Side chains at the interface of a nanobody and a YecA family protein

A tryptophan stood in a loop of our target, a YecA family protein from Ignavibacteriota, with helices and acidic residues around it. The binder facing it was a 114-residue nanobody. None of these binders was ever made or assayed, so every structure and binding effect here is a prediction.

Target sequence: MNTPLTLEDRLALAERMDDLMDEVDAGWSVPVMEGFFMALALAPEPPDVSAWIGEAVPTASLTPEEATSLTSLVMQLHTDVHDFLHNEDSEWVPLFAHTEPMDTALTALGFVQGMEHFAKVQWKMFTKEHAKTASTIRTVADYALEDGKVSADQFEIAEKKFMECVFEVVAFG

Starting nanobody: QVQLVESGGGLVQAGGSLRLSCAASGSISGAISVGWYRQAPGKQRELVAAIILGRFIDYADSVKGRFTLSRDNAKNTVYLQMNSLKPEDTAVYYCNVEKRRNYWGQGTQVTVSS

The two are predicted to dock like this:
């Protein structure tokens, strides 16, 4: 049976995915994956894995053995995030709690992209009814994109509220 | 380290079409974001269209259904097909790639006359 990834497992996966981004200019970071999987956990009809796995894990650039290993770890992470959001007793925390604030922005970016593309109706309704909370989540995500709209001061305030805001989305739906 | 060169801008009548191209000097497949921003006189620069995380294409509400973003990873090139152009689309359009650093092109002017 599969068991949840330990923090050590997640940090090792994160290091490997970051190395892959340098080596082959492809793949997602673990903070991005975690945010994206939070959104998938909230989607009423989550997408088939084929809709995103090819961008998350650059298997064409890997040996078959490593492609299988990384894909298995990513799928376990997907399960772990789902269980985190739906289990009040979970002691799991997002990886950014153990790393740095920019990782929170990347997690928020993954979350927003997942909501907008795979939970669009729910996200539109939430944004309409809870505009301030949705704006806070968007502010954190936008810091990962160099559009110039989010100052370091705005980000510092918003990123500390990010998980509280995500749990408001969870409670909404 | 990544150089971006835009082309395809110009003057066009309302209702017309233009295709913008952005050629990158290096790979763009692993970028957090690849796409187009625009800035009209006296306004803040705004997102027009971007490929986020290599998979998700976001469009500004004002251009949905009229503009199409695409890319050719083999040529490290991003395209913006702009149809049904309106005077409100008049702006300088900038190619943007977000990786470990943020890279911008020089901008290309799009002018839509009524």
């Amino acid at each position: 049976m599969n068991t949840p990834l330990t923090l050590e497992d997640r940090l090792a996966l994160a290091e490997r995915m970051d190395d892959l981004m340098d080596e082959v200019d492809a793949g997602w970071s673990v903070p991005v994956m975690e945010g994206f999987f939070m959104a998938l956990a909230l989607a009423p009809e989550p997408p088939d894995v084929s809709a995103w796995i090819g961008e998350a894990v650059p298997t064409a650039s890997l040996t078959p053995e490593e492609a299988t290993s990384l894909t298995s770890l990513v799928m376990q992470l997907h399960t772990d995030v789902h269980d985190f959001l739906h289990n009040e007793d979970s002691e799991w925390v997002p990886l950014f709690a153990h790393t740095e604030p920019m990782d929170t922005a990347l997690t928020a970016l993954g979350f927003v992209q997942g909501m907008e593309h795979f939970a669009k109706v729910q996200w539109k309704m939430f944004t309409k009814e809870h505009a301030k909370t949705a704006s806070t989540i968007r502010t954190v995500a936008d810091y990962a994109l160099e559009d110039g709209k989010v100052s370091a001061d705005q980000f510092e305030i918003a990123e500390k509220k990010f998980m509280e805001c995500v749990f408001e989305v969870v409670a909404f739906g | 380290q990544v150089q971006l060169v835009e082309s395809g801008g110009g003057l066009v009548q309302a209702g017309g079409s233009l295709r913008l191209s952005c050629a990158a000097s290096g790979s763009i497949s692993g970028a957090i974001s690849v796409g187009w921003y625009r800035q009209a006189p006296g306004k803040q620069r705004e997102l027009v269209a971007a490929i986020i995380l290599g998979r998700f294409i976001d469009y500004a509400d004002s251009v949905k259904g009229r503009f199409t973003l695409s890319r050719d990873n083999a040529k490290n090139t991003v395209y913006l097909q702009m149809n049904s152009l309106k005077p409100e689309d008049t702006a300088v359009y900038y190619c943007n790639v977000e990786k470990r650093r943020n890279y911008w092109g020089q901008g290309t002017q799009v002018t839509v006359s009524s």

Numbering runs sequentially along each chain, without an antibody scheme. That tryptophan, Trp28, met the nanobody's CDR2 loop, while CDR1 and CDR3 reached the target's Asp25, and CDR3 also met Asp22 and Glu146. Each mutant was built on the reference, meaning the best design so far, and compared with it.

1. We began in CDR3, with tyrosine in place of Glu98, whose negative charge lay near the target's Glu146. The predicted effect was positive, and this mutant became the reference. Tyrosine packed against Leu145 and Glu146 and hydrogen-bonded to the latter, probably turning a repulsion into a useful contact.

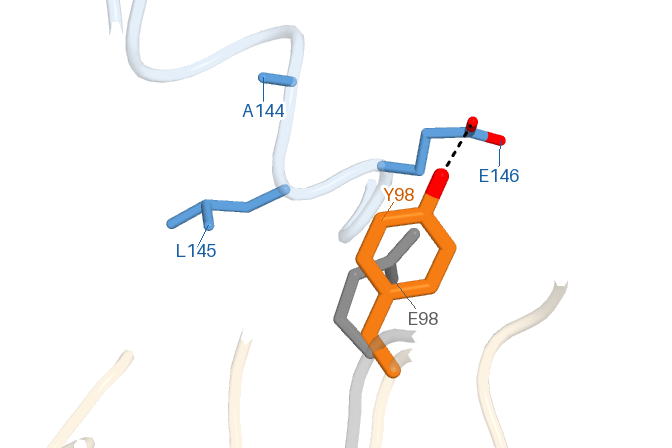
Tyrosine (orange) in place of Glu98 (gray), with the target's Ala144, Leu145 and Glu146 in blue. The close-ups each come from a single predicted structure, whose polar contacts are dashed; the description keeps to bonds found in a majority of the models.

2. Next came phenylalanine in place of Ile52, a CDR2 residue resting on the target's Leu109 and Gln113. The mutant underperformed in silico and was dropped. No reliable pose emerged, so poor accommodation of the larger ring was only a guess.

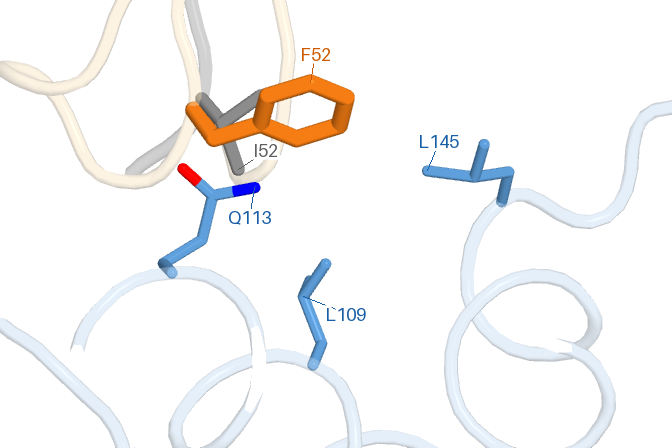
Phenylalanine in place of Ile52, near the target's Leu109, Gln113 and Leu145.

3. Next door, we had valine in place of Leu53, which touched the target's Trp28, Val32 and Leu109 and hydrogen-bonded to Trp28 through its backbone. The predicted effect was strongly negative. The pose was uncertain, but valine, shorter and branched nearer the backbone, may have fitted this hydrophobic spot badly.

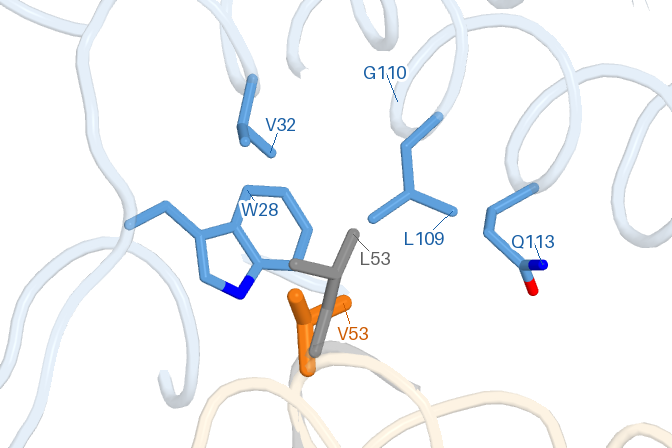
Valine in place of Leu53, laid onto the earlier pose, with the target's Trp28, Val32 and Leu109.

4. Also in CDR2 came isoleucine in place of Phe56, whose ring nestled among the target's Trp28, Phe36, Gln113, His117 and Phe118. This mutant underperformed badly in silico. It gave no dependable pose; presumably such aromatic surroundings suited a flat ring better than a smaller aliphatic group.

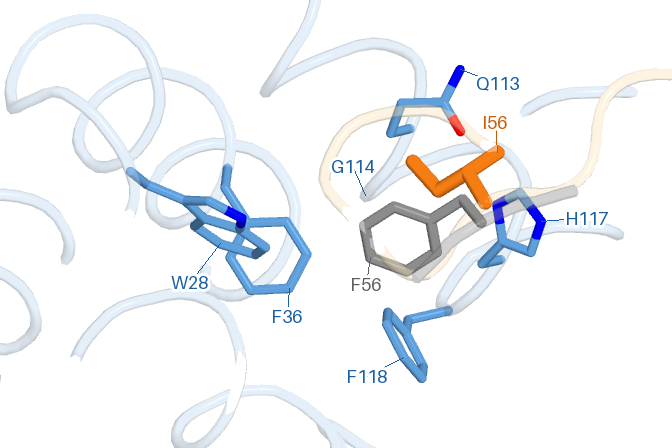
Isoleucine in place of Phe56, laid onto the earlier pose, with the target's Trp28, Phe36, His117 and Phe118.

5. Two CDR3 replacements came together: valine in place of Tyr98 and methionine in place of Asn102. The tyrosine had packed on the target's Leu145 and Glu146, and the asparagine had hydrogen-bonded to their backbone. The predicted effect was negative, and the pose unresolved. Neither new side chain could readily supply the old hydrogen bonds, though their separate effects remained unknown.

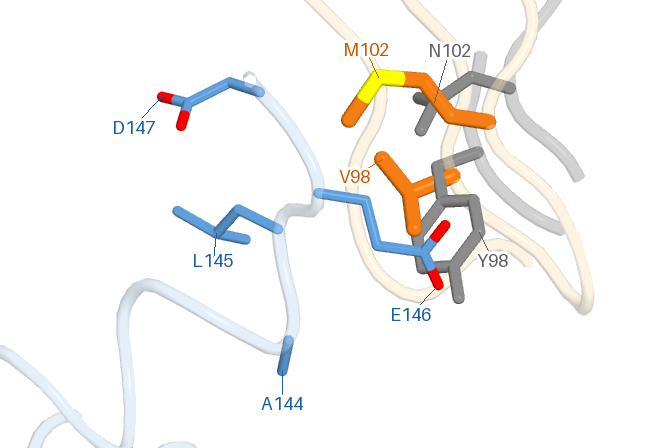
Valine in place of Tyr98 and methionine in place of Asn102, beside the target's Leu145, Glu146 and Asp147.

6. In CDR1 we had tyrosine in place of Ser33, which only grazed the target's Leu145. In silico, it underperformed by a wide margin. Without a trustworthy pose, crowding by the ring was plausible but unconfirmed.

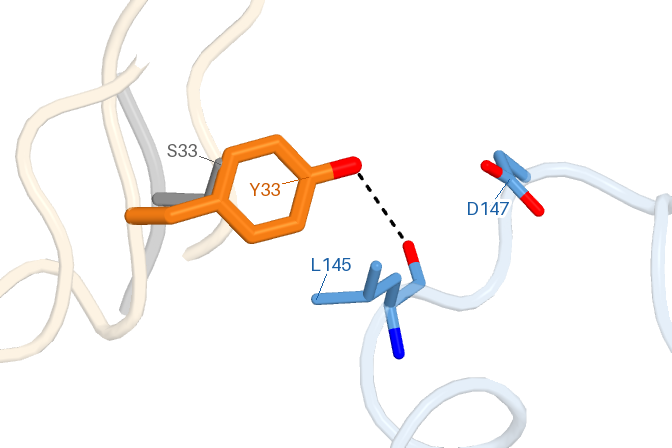
Tyrosine in place of Ser33, near the target's Leu145 and Asp147.

7. Back in CDR2 came isoleucine in place of Arg55, which formed a salt bridge with the target's Glu55 and a hydrogen bond to the backbone of Ala51. The mutant outperformed the reference in silico and succeeded it. Isoleucine packed against Trp28, Trp52 and Glu55, while the binder's Ser27 lost contact with Asp25. Covering the tryptophans apparently outweighed the polar bonds given up.

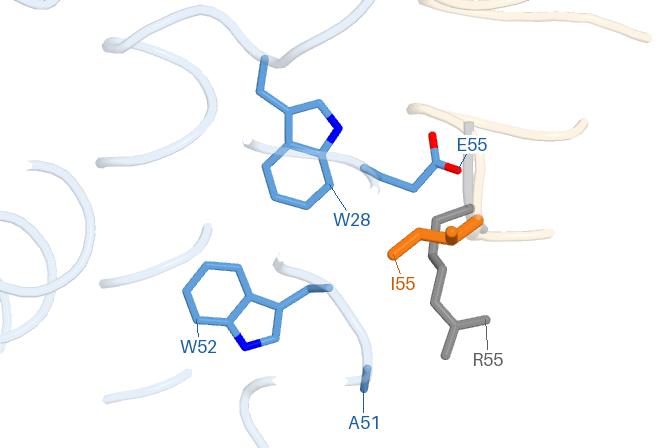
Isoleucine in place of Arg55, with the target's Trp28, Ala51, Trp52 and Glu55.

8. On this new reference we revisited phenylalanine in place of Ile52, still lying against the target's Leu109 and Gln113. The predicted effect was negative. The ring kept Gln113 but traded Leu109 for Leu145, and the binder's Leu53 also left Leu109. Tyr98 gained a hydrogen bond to the target's Ala144 backbone, seemingly too little to offset the altered packing.

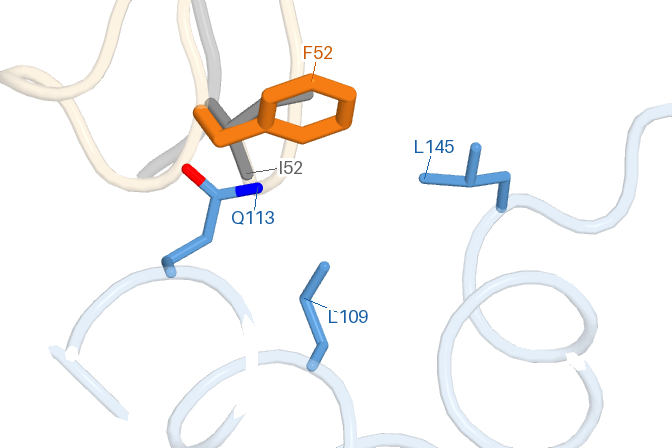
Phenylalanine in place of Ile52, among the target's Leu109, Gln113 and Leu145.

9. Then came phenylalanine in place of Leu53, with arginine in place of Ile55. Both old residues touched the target's Trp28; the leucine also met Val32 and Leu109, and the isoleucine Trp52 and Glu55. The pair underperformed heavily in silico. Phenylalanine kept the leucine's contacts and added Gly110 and Gln113, while arginine regained the Ala51 hydrogen bond but left the tryptophans. The binder's Ser27 bonded to Asp25 again. Reversing the earlier gain probably contributed, and the ring's own effect was not isolated.

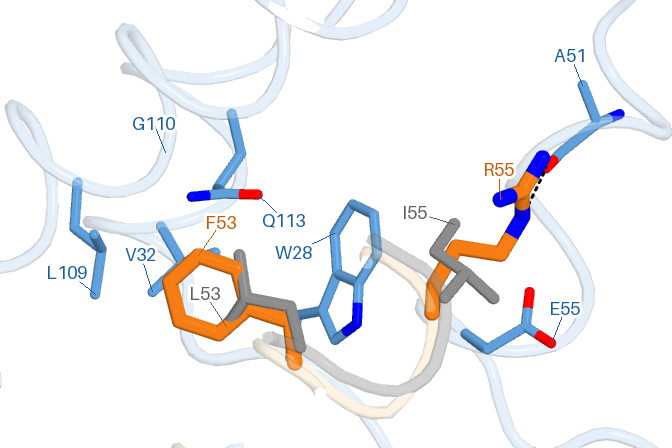
Phenylalanine in place of Leu53 and arginine in place of Ile55, near the target's Trp28, Val32, Glu55 and Leu109.

10. Another pair had alanine in place of Phe56 and glycine in place of Tyr98, removing the rings from the target's aromatic pocket and its Leu145–Glu146 surface, respectively. The predicted effect was large and negative. No convincing pose was found. Lost packing was the likely cause, though it could not be apportioned between the sites.

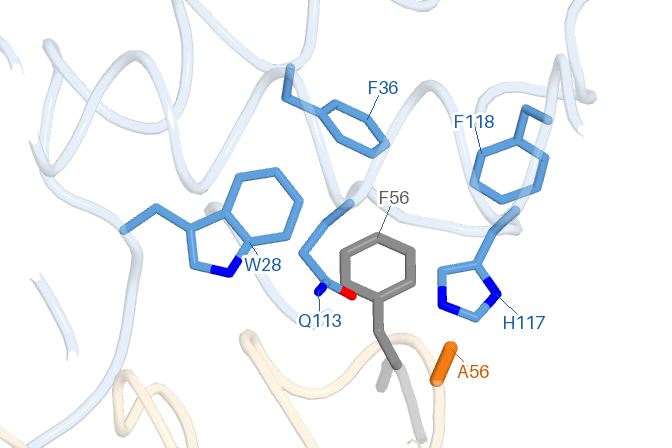
Alanine in place of Phe56, with the target's Trp28, Phe36, His117 and Phe118.

11. In CDR1 came serine in place of Ile32, which lightly brushed the target's Leu106, Leu109 and Leu145. This mutant underperformed in silico. Serine held no lasting contact, suggesting that even loose hydrophobic cover of those leucines had been worth something.

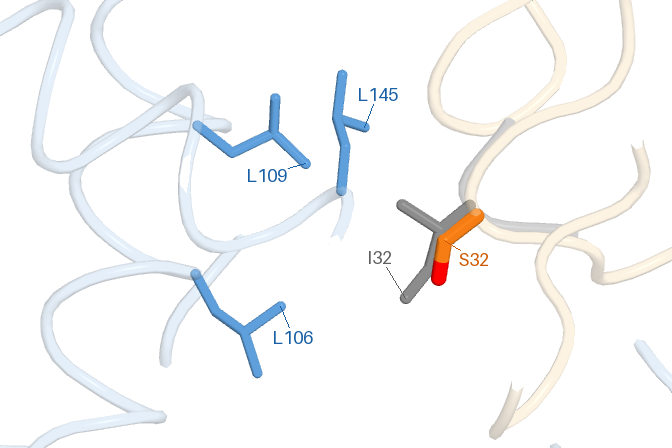
Serine in place of Ile32, opposite the target's Leu106, Leu109 and Leu145.

12. We then had lysine in place of Asn102, the CDR3 residue hydrogen-bonded to the backbone of the target's Leu145 and Glu146. Here the predicted effect was sharply negative. Lysine kept the bond to Leu145 but merely leaned on Glu146, and the binder's framework Tyr37 lost its hydrogen bond to Asp147. The compact amide's geometry seemed to matter more than an opposite charge.

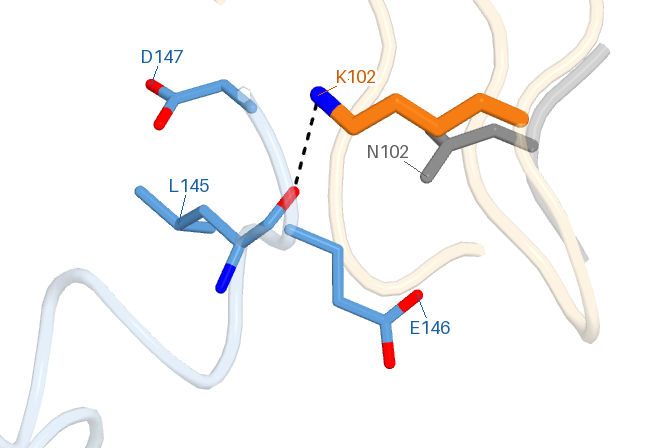
Lysine in place of Asn102, beside the target's Leu145, Glu146 and Asp147.

13. One mutant combined phenylalanine in place of Ile32, at the fringe of the target's leucines, with tyrosine in place of Lys99, a CDR3 residue salt-bridged to Asp25. It outperformed in silico and became the reference. Phenylalanine packed against Leu106, Leu109, Ala144 and Leu145, tyrosine lay against Asp25 without the salt bridge, and the binder's Leu53 lost Leu109. Fuller hydrophobic cover was a plausible reason, but neither replacement could be credited alone.

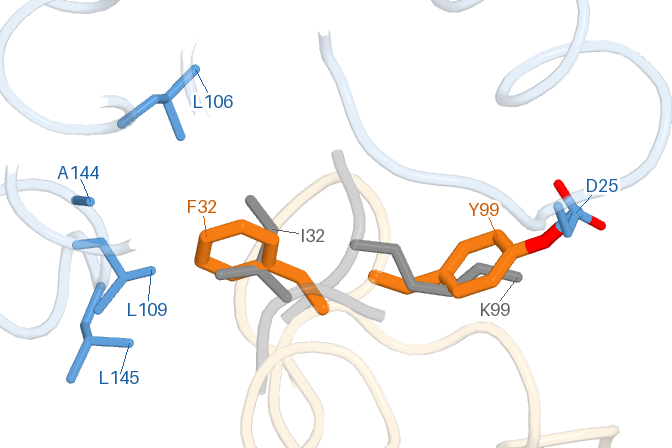
Phenylalanine in place of Ile32 and tyrosine in place of Lys99, with the target's Asp25, Leu106, Leu109, Ala144 and Leu145.

14. Next was threonine in place of Ile55, which lay across the target's Trp28, Trp52 and Glu55. The predicted effect was strongly negative. The pose was uncertain, but threonine, smaller and more polar, probably offered neither isoleucine's packing nor arginine's reach.

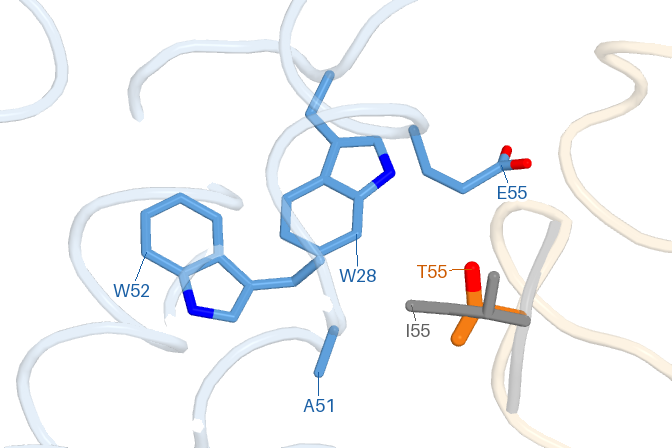
Threonine in place of Ile55, laid onto the earlier pose, with the target's Trp28, Trp52 and Glu55.

15. Threonine in place of Ile55 was then paired with phenylalanine in place of Ile52, altering the side chains on the target's tryptophans and on Leu109 and Gln113. The mutant greatly underperformed in silico and had no reliable pose. Each replacement had been unfavorable alone, and nothing suggested that one rescued the other.

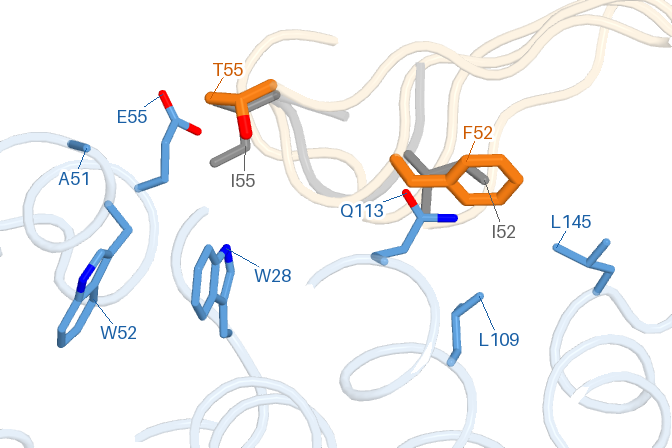
Phenylalanine in place of Ile52 and threonine in place of Ile55, near the target's Trp28, Trp52, Leu109 and Gln113.

16. In CDR1 we had valine in place of Ser27, which by now had no persistent contact with the target. The predicted effect was negative. Valine just skimmed the target's Asp25, and the contacts did not explain the decline.

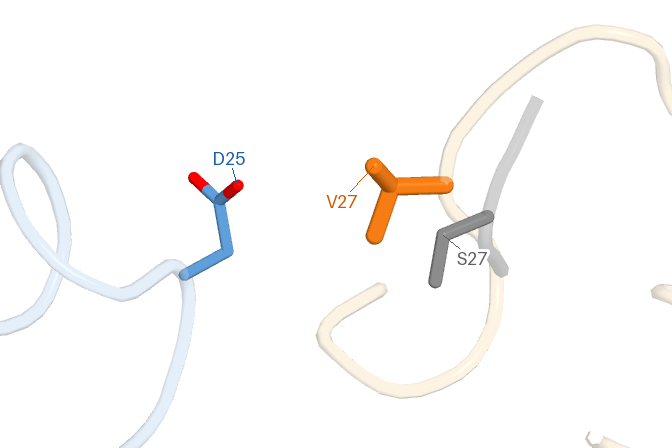
Valine in place of Ser27, near the target's Asp25.

17. Phenylalanine in place of Ile52 returned alone, now with Phe32 in the binder; the isoleucine still touched the target's Leu109 and Gln113. In silico, this mutant underperformed severely. The ring again swapped Leu109 for Leu145, perhaps competing with Phe32 for space, and a new hydrogen bond from the binder's Asp58 to His117 did not compensate.

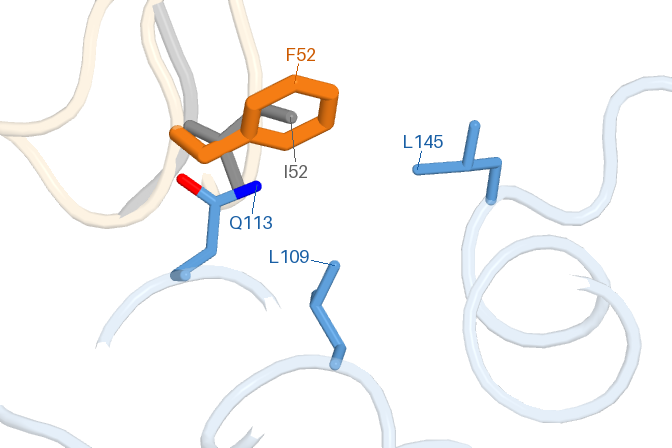
Phenylalanine in place of Ile52, with the target's Leu109, Gln113 and Leu145.

The best design was therefore mutant 13, carrying Phe32, Ile55, Tyr98 and Tyr99. It far outperformed the starting nanobody in silico, although its predicted interface was only moderately certain.

Final sequence: QVQLVESGGGLVQAGGSLRLSCAASGSISGAFSVGWYRQAPGKQRELVAAIILGIFIDYADSVKGRFTLSRDNAKNTVYLQMNSLKPEDTAVYYCNVYYRRNYWGQGTQVTVSS

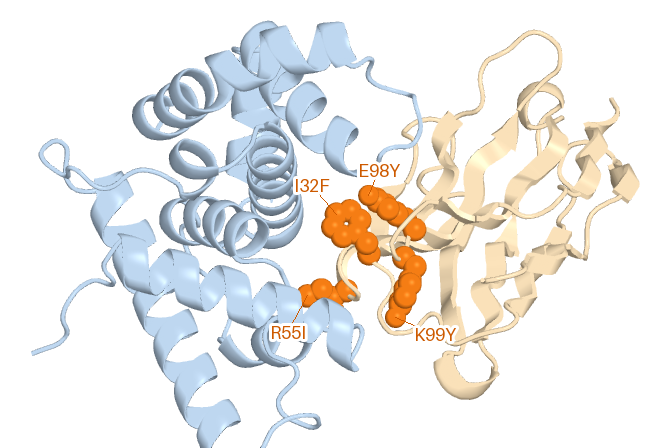
The final complex, with the target pale blue, the binder pale orange and the side chains that differ from the start as orange spheres.

So what did this target want? The predictions favored a well-fitted hydrophobic CDR2: Phe56 in the aromatic pocket, Leu53 against the target's Trp28 and Val32, Ile55 across Trp28 and Trp52, and Ile52 on Leu109 and Gln113. They also favored a hydrophobic side chain at binder position 32, facing the leucines, where phenylalanine succeeded in company with Tyr99.

At the polar rim, the predictions favored Tyr98 and Asn102 for hydrogen bonding to the target's Leu145–Glu146 stretch. The binder's Tyr37 bonded to Asp147 and its Arg100 formed salt bridges with Asp22 and Asp25, though neither was varied. The choices to avoid, by these predictions, were smaller side chains at binder positions 32, 53, 55 and 56, rings at 33 and 52, valine at 27, an acid at 98, and a positive charge at 55 or 102, however acidic the neighboring target surface looked.